Side-chain replacements in a minibinder directed at a DUF4189 protein

The target was a DUF4189 domain-containing protein from an unclassified Shimia. Its sequence, possibly one domain of the full protein, was: MRFIKPMLGLILLVQASASRAGDCGYEACWGAVAIGPNGAWGYSHSQQSESEARLSVRSACEDDCNVIETFYNACGVLAEASNGGWGFGTADTTARAAETALEYCDGYGSNCEVRVWVCSK

The starting design was a 66-residue minibinder: GSEKEKSSLSPEVREALLRQLKQYMGLKADVDNFTDDQIDRAFDIVQAYMEAQSGNPNYAFPGKKR

The predicted pose of the binder on its target:
């Protein structure tokens, strides 16, 4: 296995600052996923804070979404069962987040489906 | 992996995800053979399409129309 050559110390410091998590320009790229009782759903991503992500999706959903889950530098998924039960998952990929969301959803209902997803990185 | 990179998703989860993708994209490709990476790419494509309709990094769909 080859060693990665050490970079210049000054450049390394600049690279560390420029290598922030996420592509959205913040250290934490906040996102949210939301669902509502009438089939409404929404998402937000690339927000500066948890409260911004939550408010953005609530506003986009026009208050029709009553379940809102936030996360950062990840993908998030809400799944919903036919009886209105739901599950939330977050992971590095949509499929893995969905696995978690569907597993939790199965604990509260049947016929669980992914309703909304977003990646915020 | 050498053994047709086994999906790390349970069969039930995988089937649910593929069913959702058919609803959103109407894929002509053989969806049943998607790898986990292809499933992720497909969901990303659907999100990008929805986001393009809104023109910003958030989007809401009211679901059932009146």
């Amino acid at each position: 296995m080859r060693f990665i050559k050490p970079m210049l110390g000054l450049i390394l410091l600049v690279q560390a600052s420029a290598s922030r998590a996420g592509d959205c320009g913040y250290e934490a790229c906040w996102g949210a996923v939301a669902i509502g009782p009438n089939g409404a759903w929404g998402y937000s991503h690339s927000q500066q804070s948890e409260s911004e992500a939550r408010l953005s999706v609530r506003s986009a959903c026009e208050d029709d979404c009553n379940v809102i889950e936030t996360f950062y530098n990840a993908c998030g998924v809400l799944a919903e069962a036919s009886n209105g039960g739901w599950g939330f998952g977050t992971a590095d990929t949509t499929a893995r987040a969905a696995e978690t969301a569907l597993e939790y959803c199965d604990g509260y209902g049947s016929n669980c489906e992914v309703r909304v997803w977003v990646c915020s990185k | 992996g050498s053994e047709k990179e086994k999906s790390s998703l349970s069969p039930e989860v995988r089937e649910a995800l593929l069913r959702q993708l058919k609803q959103y994209m109407g894929l002509k490709a053989d969806v049943d053979n998607f790898t986990d990476d292809q499933i992720d790419r497909a969901f990303d494509i659907v999100q990008a399409y929805m986001e393009a309709q809104s023109g910003n990094p958030n989007y809401a769909f009211p679901g059932k129309k009146r």

The site combined a helical patch, including target Thr94, Ala95, Ala98 and Leu102, with strands bearing target Trp41, Tyr43, His45, Val114 and Trp117. The binder met these surfaces with two helices and a trailing loop. All structures and outcomes described here were computed predictions, and none was checked by experiment. Each trial made replacements in the best binder so far, called the template, and was judged against it.

The first trial, L17H with P62E, was predicted to be strongly deleterious. Binder Leu17, in the first helix, had rested against target Ala95, Ala98 and Leu102, whereas binder Pro62 had no steady partner. The variant could not be placed reliably on the target. A polar histidine probably suited this nonpolar patch poorly, although its effect was not isolated.

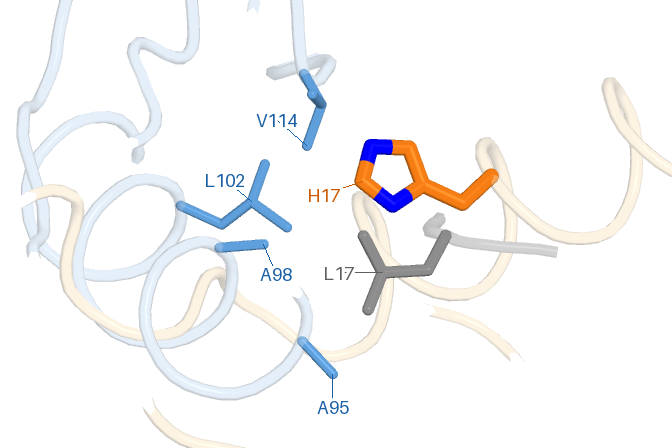
L17H overlaid on the template pose near target Ala95, Ala98 and Leu102, with the old side chain gray, the new one orange and target residues blue. Throughout, dashed lines are the polar contacts of just the one model drawn; some don't hold up in repeat predictions, and the text doesn't count them.

In the second trial, L17I, D40S and F43Y were predicted to weaken binding greatly. Besides altering binder Leu17, they changed two residues of the second helix: Asp40, which had hydrogen-bonded to the backbone of target Thr94 and Ala95, and Phe43, which had lain against target Thr94 and Trp117. No dependable pose emerged. Aspartate often caps the exposed amides at the start of a helix, and serine may have been too short to do so here.

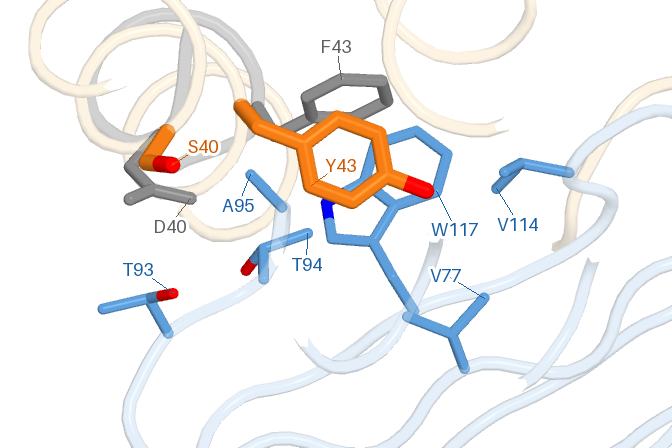
F43Y and D40S overlaid on the template pose near target Thr94, Ala95 and Trp117.

The third trial paired G63V with K65R and was predicted to be beneficial. In the binder's trailing loop, Gly63 had only grazed target Gly39 and Ala40. Valine supplied a nonpolar side chain against target Trp41, and the arginine made faint contacts nearby where lysine had made no lasting ones. The pose shifted, bringing binder Met50 against target Tyr43 and Trp117. Better coverage of these aromatic rings may have explained the gain. Both replacements entered the template.

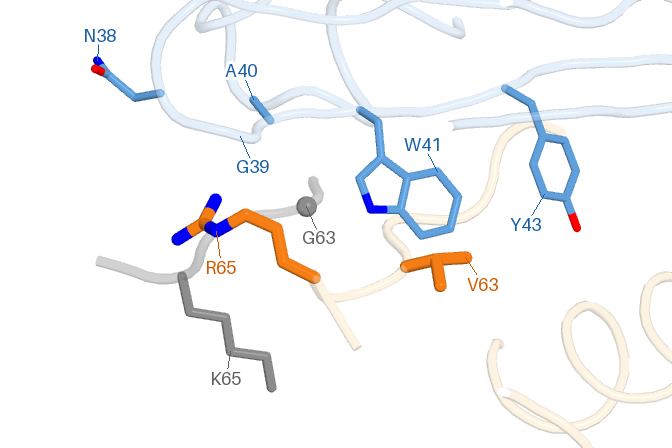
G63V and K65R near target Gly39, Ala40 and Trp41, with the starting binder overlaid on the variant's pose.

Q47Y and F61Y, the fourth trial, were predicted to be strongly deleterious. Binder Gln47 had hydrogen-bonded to the backbone of target Cys119. Tyrosine there instead lay against target Tyr43 and Val118 and bonded to target His45, while binder Tyr61 gained aromatic contacts. In the shifted pose, however, binder Glu51 lost target His45 and binder Met50 left target Tyr43. The new contacts apparently displaced more valuable ones.

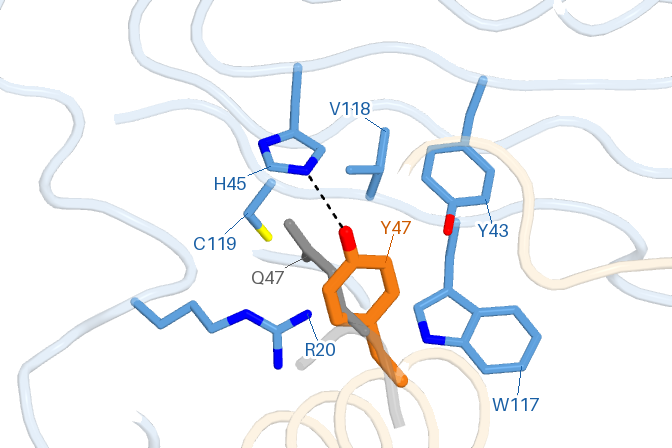
Q47Y with target Tyr43, His45, Val118 and Cys119.

The fifth trial, E51K with R65P, was predicted to weaken binding. Binder Glu51 had hydrogen-bonded to target His45, which lysine scarcely reached, and proline gave up the arginine's light contacts. Unlike a carboxylate, a charged lysine side chain cannot accept a hydrogen bond, which may have accounted for part of the loss.

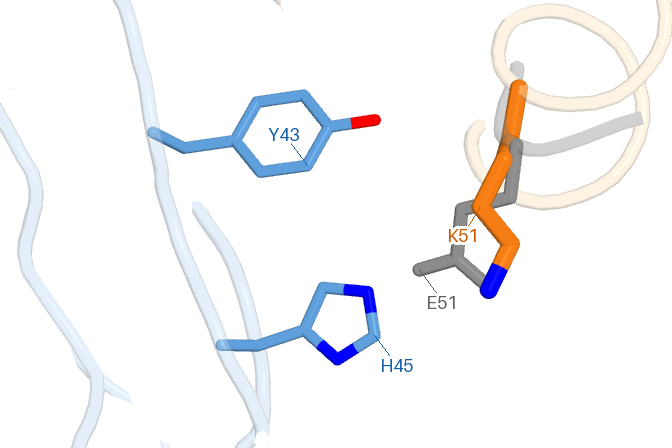
E51K with target Tyr43 and His45.

For V13I and Y59T, the sixth trial, the predicted effect was deleterious. Isoleucine met target Glu99 and Leu102 as valine had, and threonine, like the tyrosine before it, only brushed the target. These local contacts did not explain the result. Elsewhere, amid several gains and losses, binder Arg19 lost a salt bridge to target Glu113.

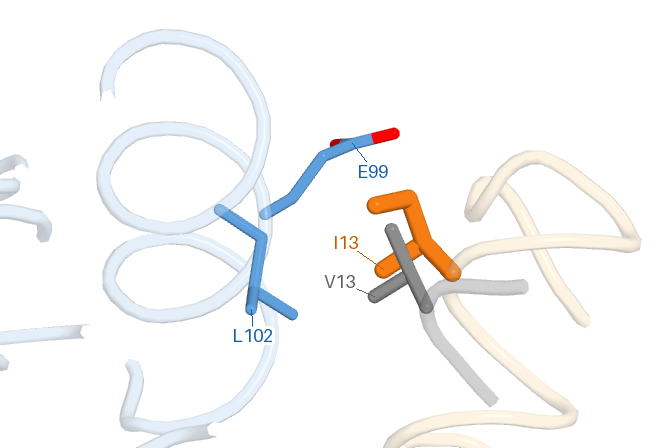
V13I with target Glu99 and Leu102.

The seventh trial combined A16S, D40N and M50L and was predicted to be neutral. Binder Asn40 kept the hydrogen bonds to the backbone of target Thr94 and Ala95, suggesting that a well-placed acceptor mattered more there than charge. Binder Ser16 remained peripheral, and leucine touched target Tyr43 and Trp117 more lightly than methionine had. The template was retained.

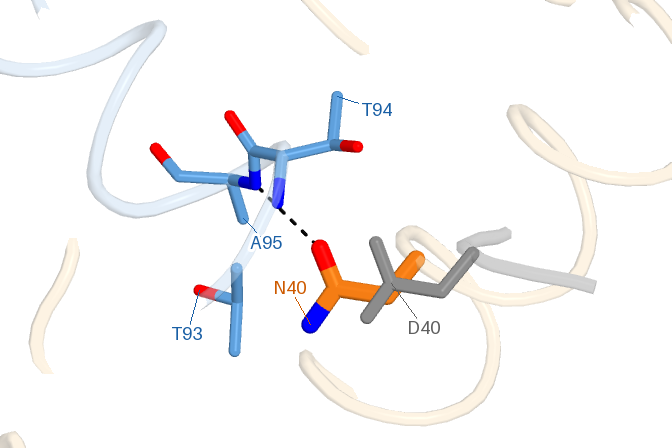
D40N with target Thr93, Thr94 and Ala95.

In the eighth trial, F43Y, N58D and F61Y were predicted to leave binding about unchanged. Tyrosine at binder position 43 kept the contacts with target Thr94 and Trp117, so there appeared to be room for its hydroxyl. Binder residue 58 lost a backbone hydrogen bond to target Gln47, and binder Tyr61 made only glancing contact. Hydrogen bonds gained elsewhere as the pose shifted may have offset the losses. None of these replacements was kept.

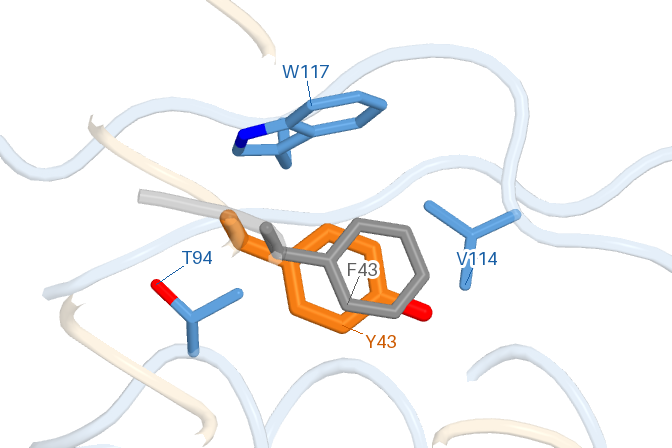
F43Y with target Thr94, Val114 and Trp117.

L17I, Q20M and F61R, the ninth trial, were predicted to be deleterious. Binder residue 17 exchanged target Ala95 for Leu102, methionine added target Trp117 to the glutamine's contact with target Val114, and arginine only skimmed target Trp41. Meanwhile binder Gln47, Met50 and Glu51 each lost an interaction, suggesting a less well seated second helix.

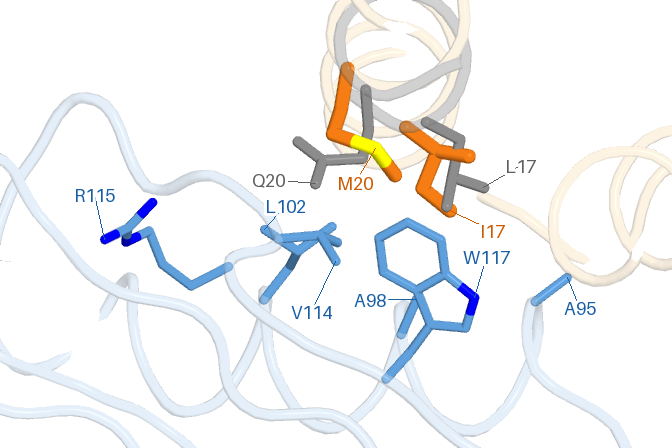
L17I and Q20M with target Ala98, Leu102, Val114 and Trp117.

The tenth trial introduced F43Y, V46Y and Q47V and was predicted to weaken binding severely. No reliable complex was obtained. Binder Val46 had sat against target Trp117, where tyrosine may have been too bulky, and valine at binder position 47 could not reproduce the glutamine's side-chain hydrogen bond. F43Y, tolerated in the eighth trial, seemed the least likely cause.

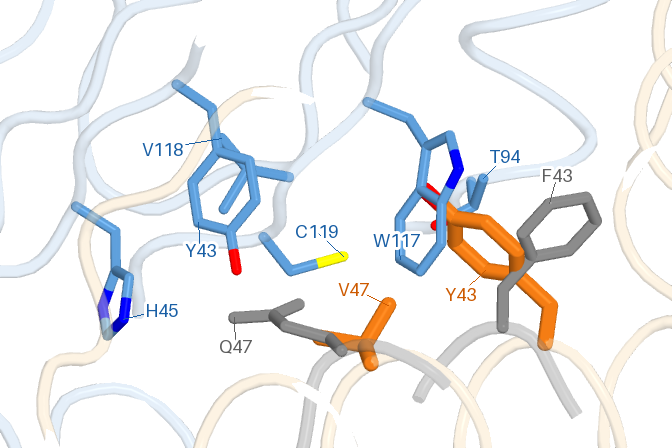
F43Y and Q47V overlaid on the template pose near target Thr94, Trp117 and Cys119.

With L9V and Q47K, the eleventh trial, binding was predicted to weaken. Binder Leu9 had covered target Ala95 and Glu99, but the shorter valine hardly reached the latter. Lysine lay along target Tyr43, Trp117 and Val118, bonding to the backbone of Trp117 in place of Cys119. These gains apparently did not repay the reduced packing and the loss of binder Arg19's salt bridge.

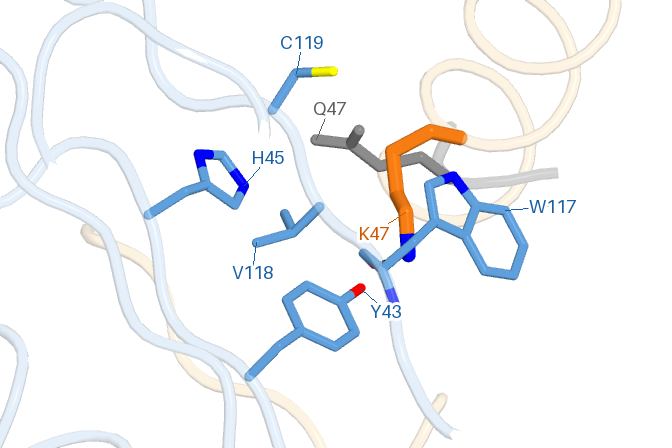
Q47K with target Tyr43, Trp117, Val118 and Cys119.

The twelfth trial, L17F with Y24E, was predicted to be deleterious. The binder adopted a different pose, with its Phe17 against target Trp117 instead of Ala95 and Ala98. Glutamate lost the tyrosine's slight contact with target Trp41. The phenyl ring may have been too large for the place leucine had occupied.

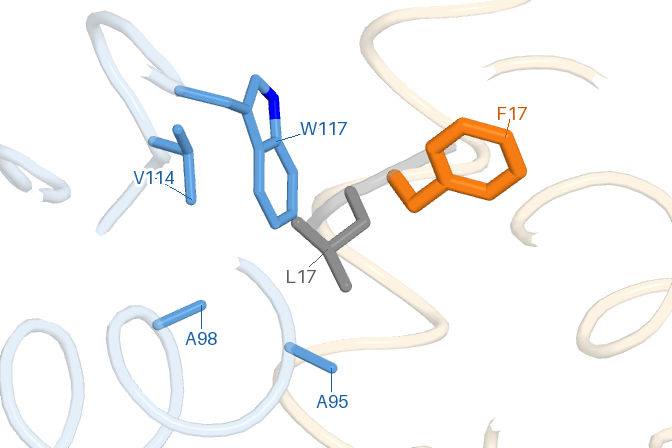
L17F with target Ala95, Ala98 and Trp117.

D40A and R65W, in the thirteenth trial, were predicted to be strongly deleterious, and the variant's position on the target was uncertain. Alanine had no side-chain acceptor for the backbone of target Thr94 and Ala95, a plausible cause given the results with serine and asparagine. A bulky tryptophan in place of the lightly engaged binder Arg65 could also have contributed.

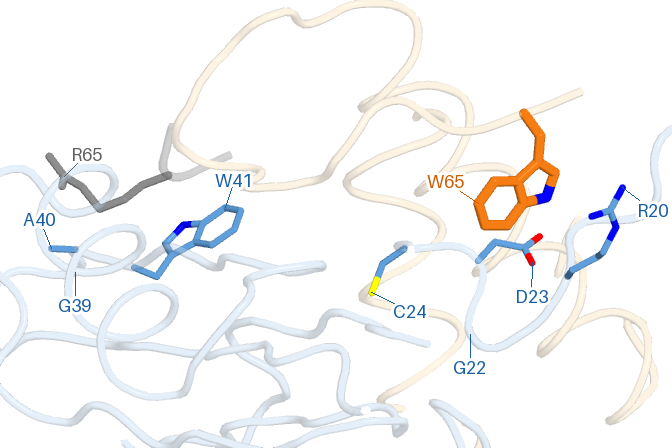
R65W overlaid on the template pose near target Gly39, Ala40 and Trp41.

The fourteenth trial, comprising L9T, L17M and Y24K, was predicted to weaken binding greatly. Both binder leucines had contacted target Ala95, and binder Tyr24 had grazed target Trp41. No trustworthy arrangement was found for the variant. Changing both leucines together may have disrupted the nonpolar cover of the target helix.

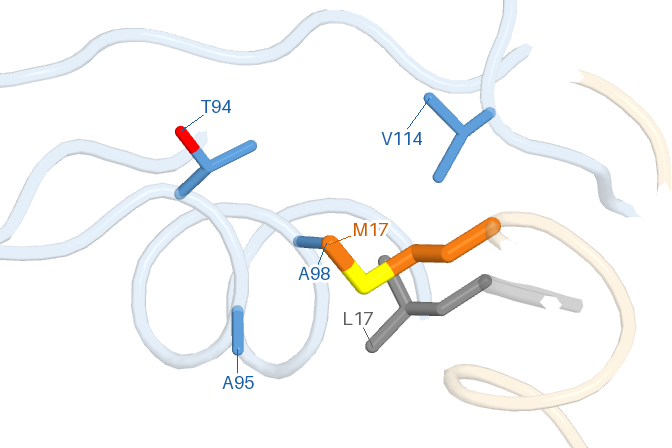
L17M with target Thr94, Ala95, Ala98 and Val114.

In the fifteenth trial, M50L and E51D were predicted to strengthen binding. Binder Asp51 preserved the glutamate's interactions with target His45 and added hydrogen bonds to target Tyr43. Binder Leu50 stayed against that tyrosine but left target Trp117. The shorter carboxylate side chain seemed to fit the two polar rings better, although the neutral seventh trial, which included M50L among other changes, did not settle the credit. Both replacements were carried forward.

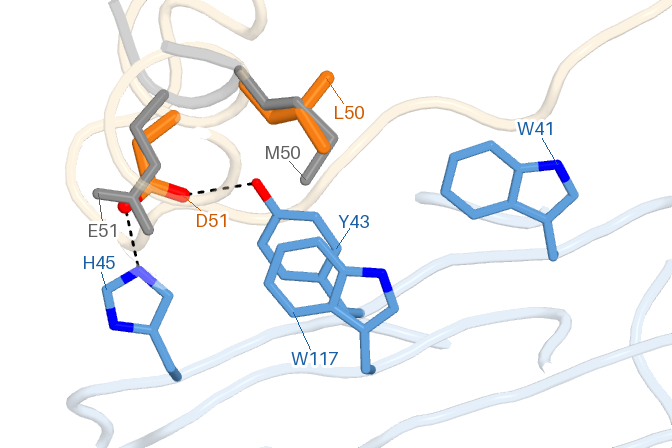
E51D and M50L with target Tyr43, His45 and Trp117.

D51K with P62M, the sixteenth trial, was predicted to be strongly deleterious. Lysine remained against target His45 but lost all of the aspartate's hydrogen bonds, and binder Leu50 parted from target Tyr43. Methionine settled against target Gly42, Ala60 and Cys61, a fuller contact than proline had made. As in the fifth trial, losing the acceptor at binder position 51 was a likely cost.

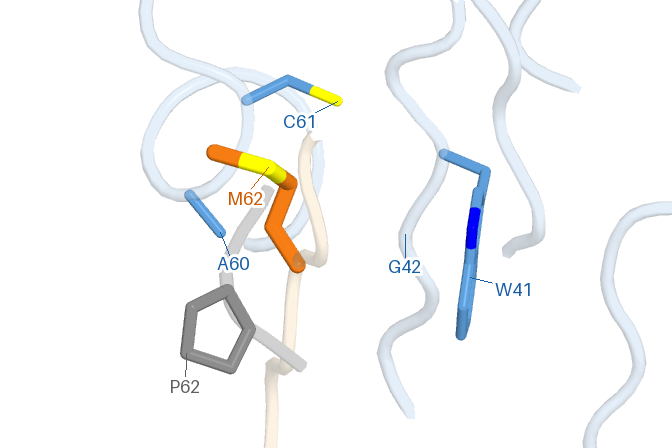
P62M with target Trp41, Gly42, Ala60 and Cys61.

The seventeenth trial combined Q20L, F43L and S54R and was predicted to be beneficial. Binder Leu20 reached target Trp117 as well as Val114, binder Leu43 retained the phenylalanine's partners, and binder residue 54 still had no steady contact. Binder Gln47 traded its bond to target Cys119 for bonds to target Tyr43 and the Trp117 backbone. The leucines may have fitted more snugly around the tryptophan; merely reaching it, as methionine had in the ninth trial, had not guaranteed a gain. All three replacements were kept.

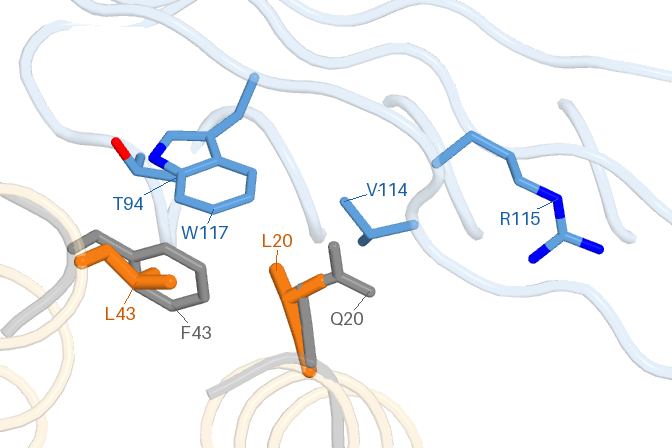
F43L and Q20L with target Thr94, Val114 and Trp117.

This variant was the best overall and was predicted to bind far better than the starting design. It carried Q20L, F43L, M50L, E51D, S54R, G63V and K65R, giving the sequence: GSEKEKSSLSPEVREALLRLLKQYMGLKADVDNFTDDQIDRALDIVQAYLDAQRGNPNYAFPVKRR

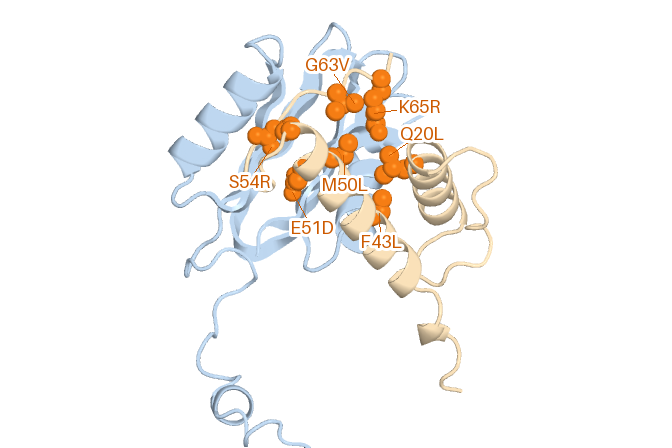
The final complex, with the target pale blue, the binder pale orange and side chains that differ from the start as orange spheres.

Because replacements were always made together, the preferences of single positions remained inferences. At the target helix, the predictions favored aliphatic binder residues, namely Leu9, Val13 and especially Leu17, together with aspartate or asparagine at binder position 40 to accept backbone hydrogen bonds. Around target Trp117 they favored moderate nonpolar side chains, as in binder Leu20, Leu43 and Val46. Facing target Tyr43 and His45, they favored binder Gln47, Leu50 and a carboxylate at position 51, preferably aspartate. Binder Arg19 added a salt bridge, and Val63 with Arg65 suited the trailing loop.

The predictions disfavored variants that replaced binder Leu17 or Gln47, shortened binder residue 9 or 40, or placed tyrosine at position 46 or lysine at position 51. Extra contacts were no assurance of stronger predicted binding when they came at the expense of the second helix's hydrogen bonds and packing.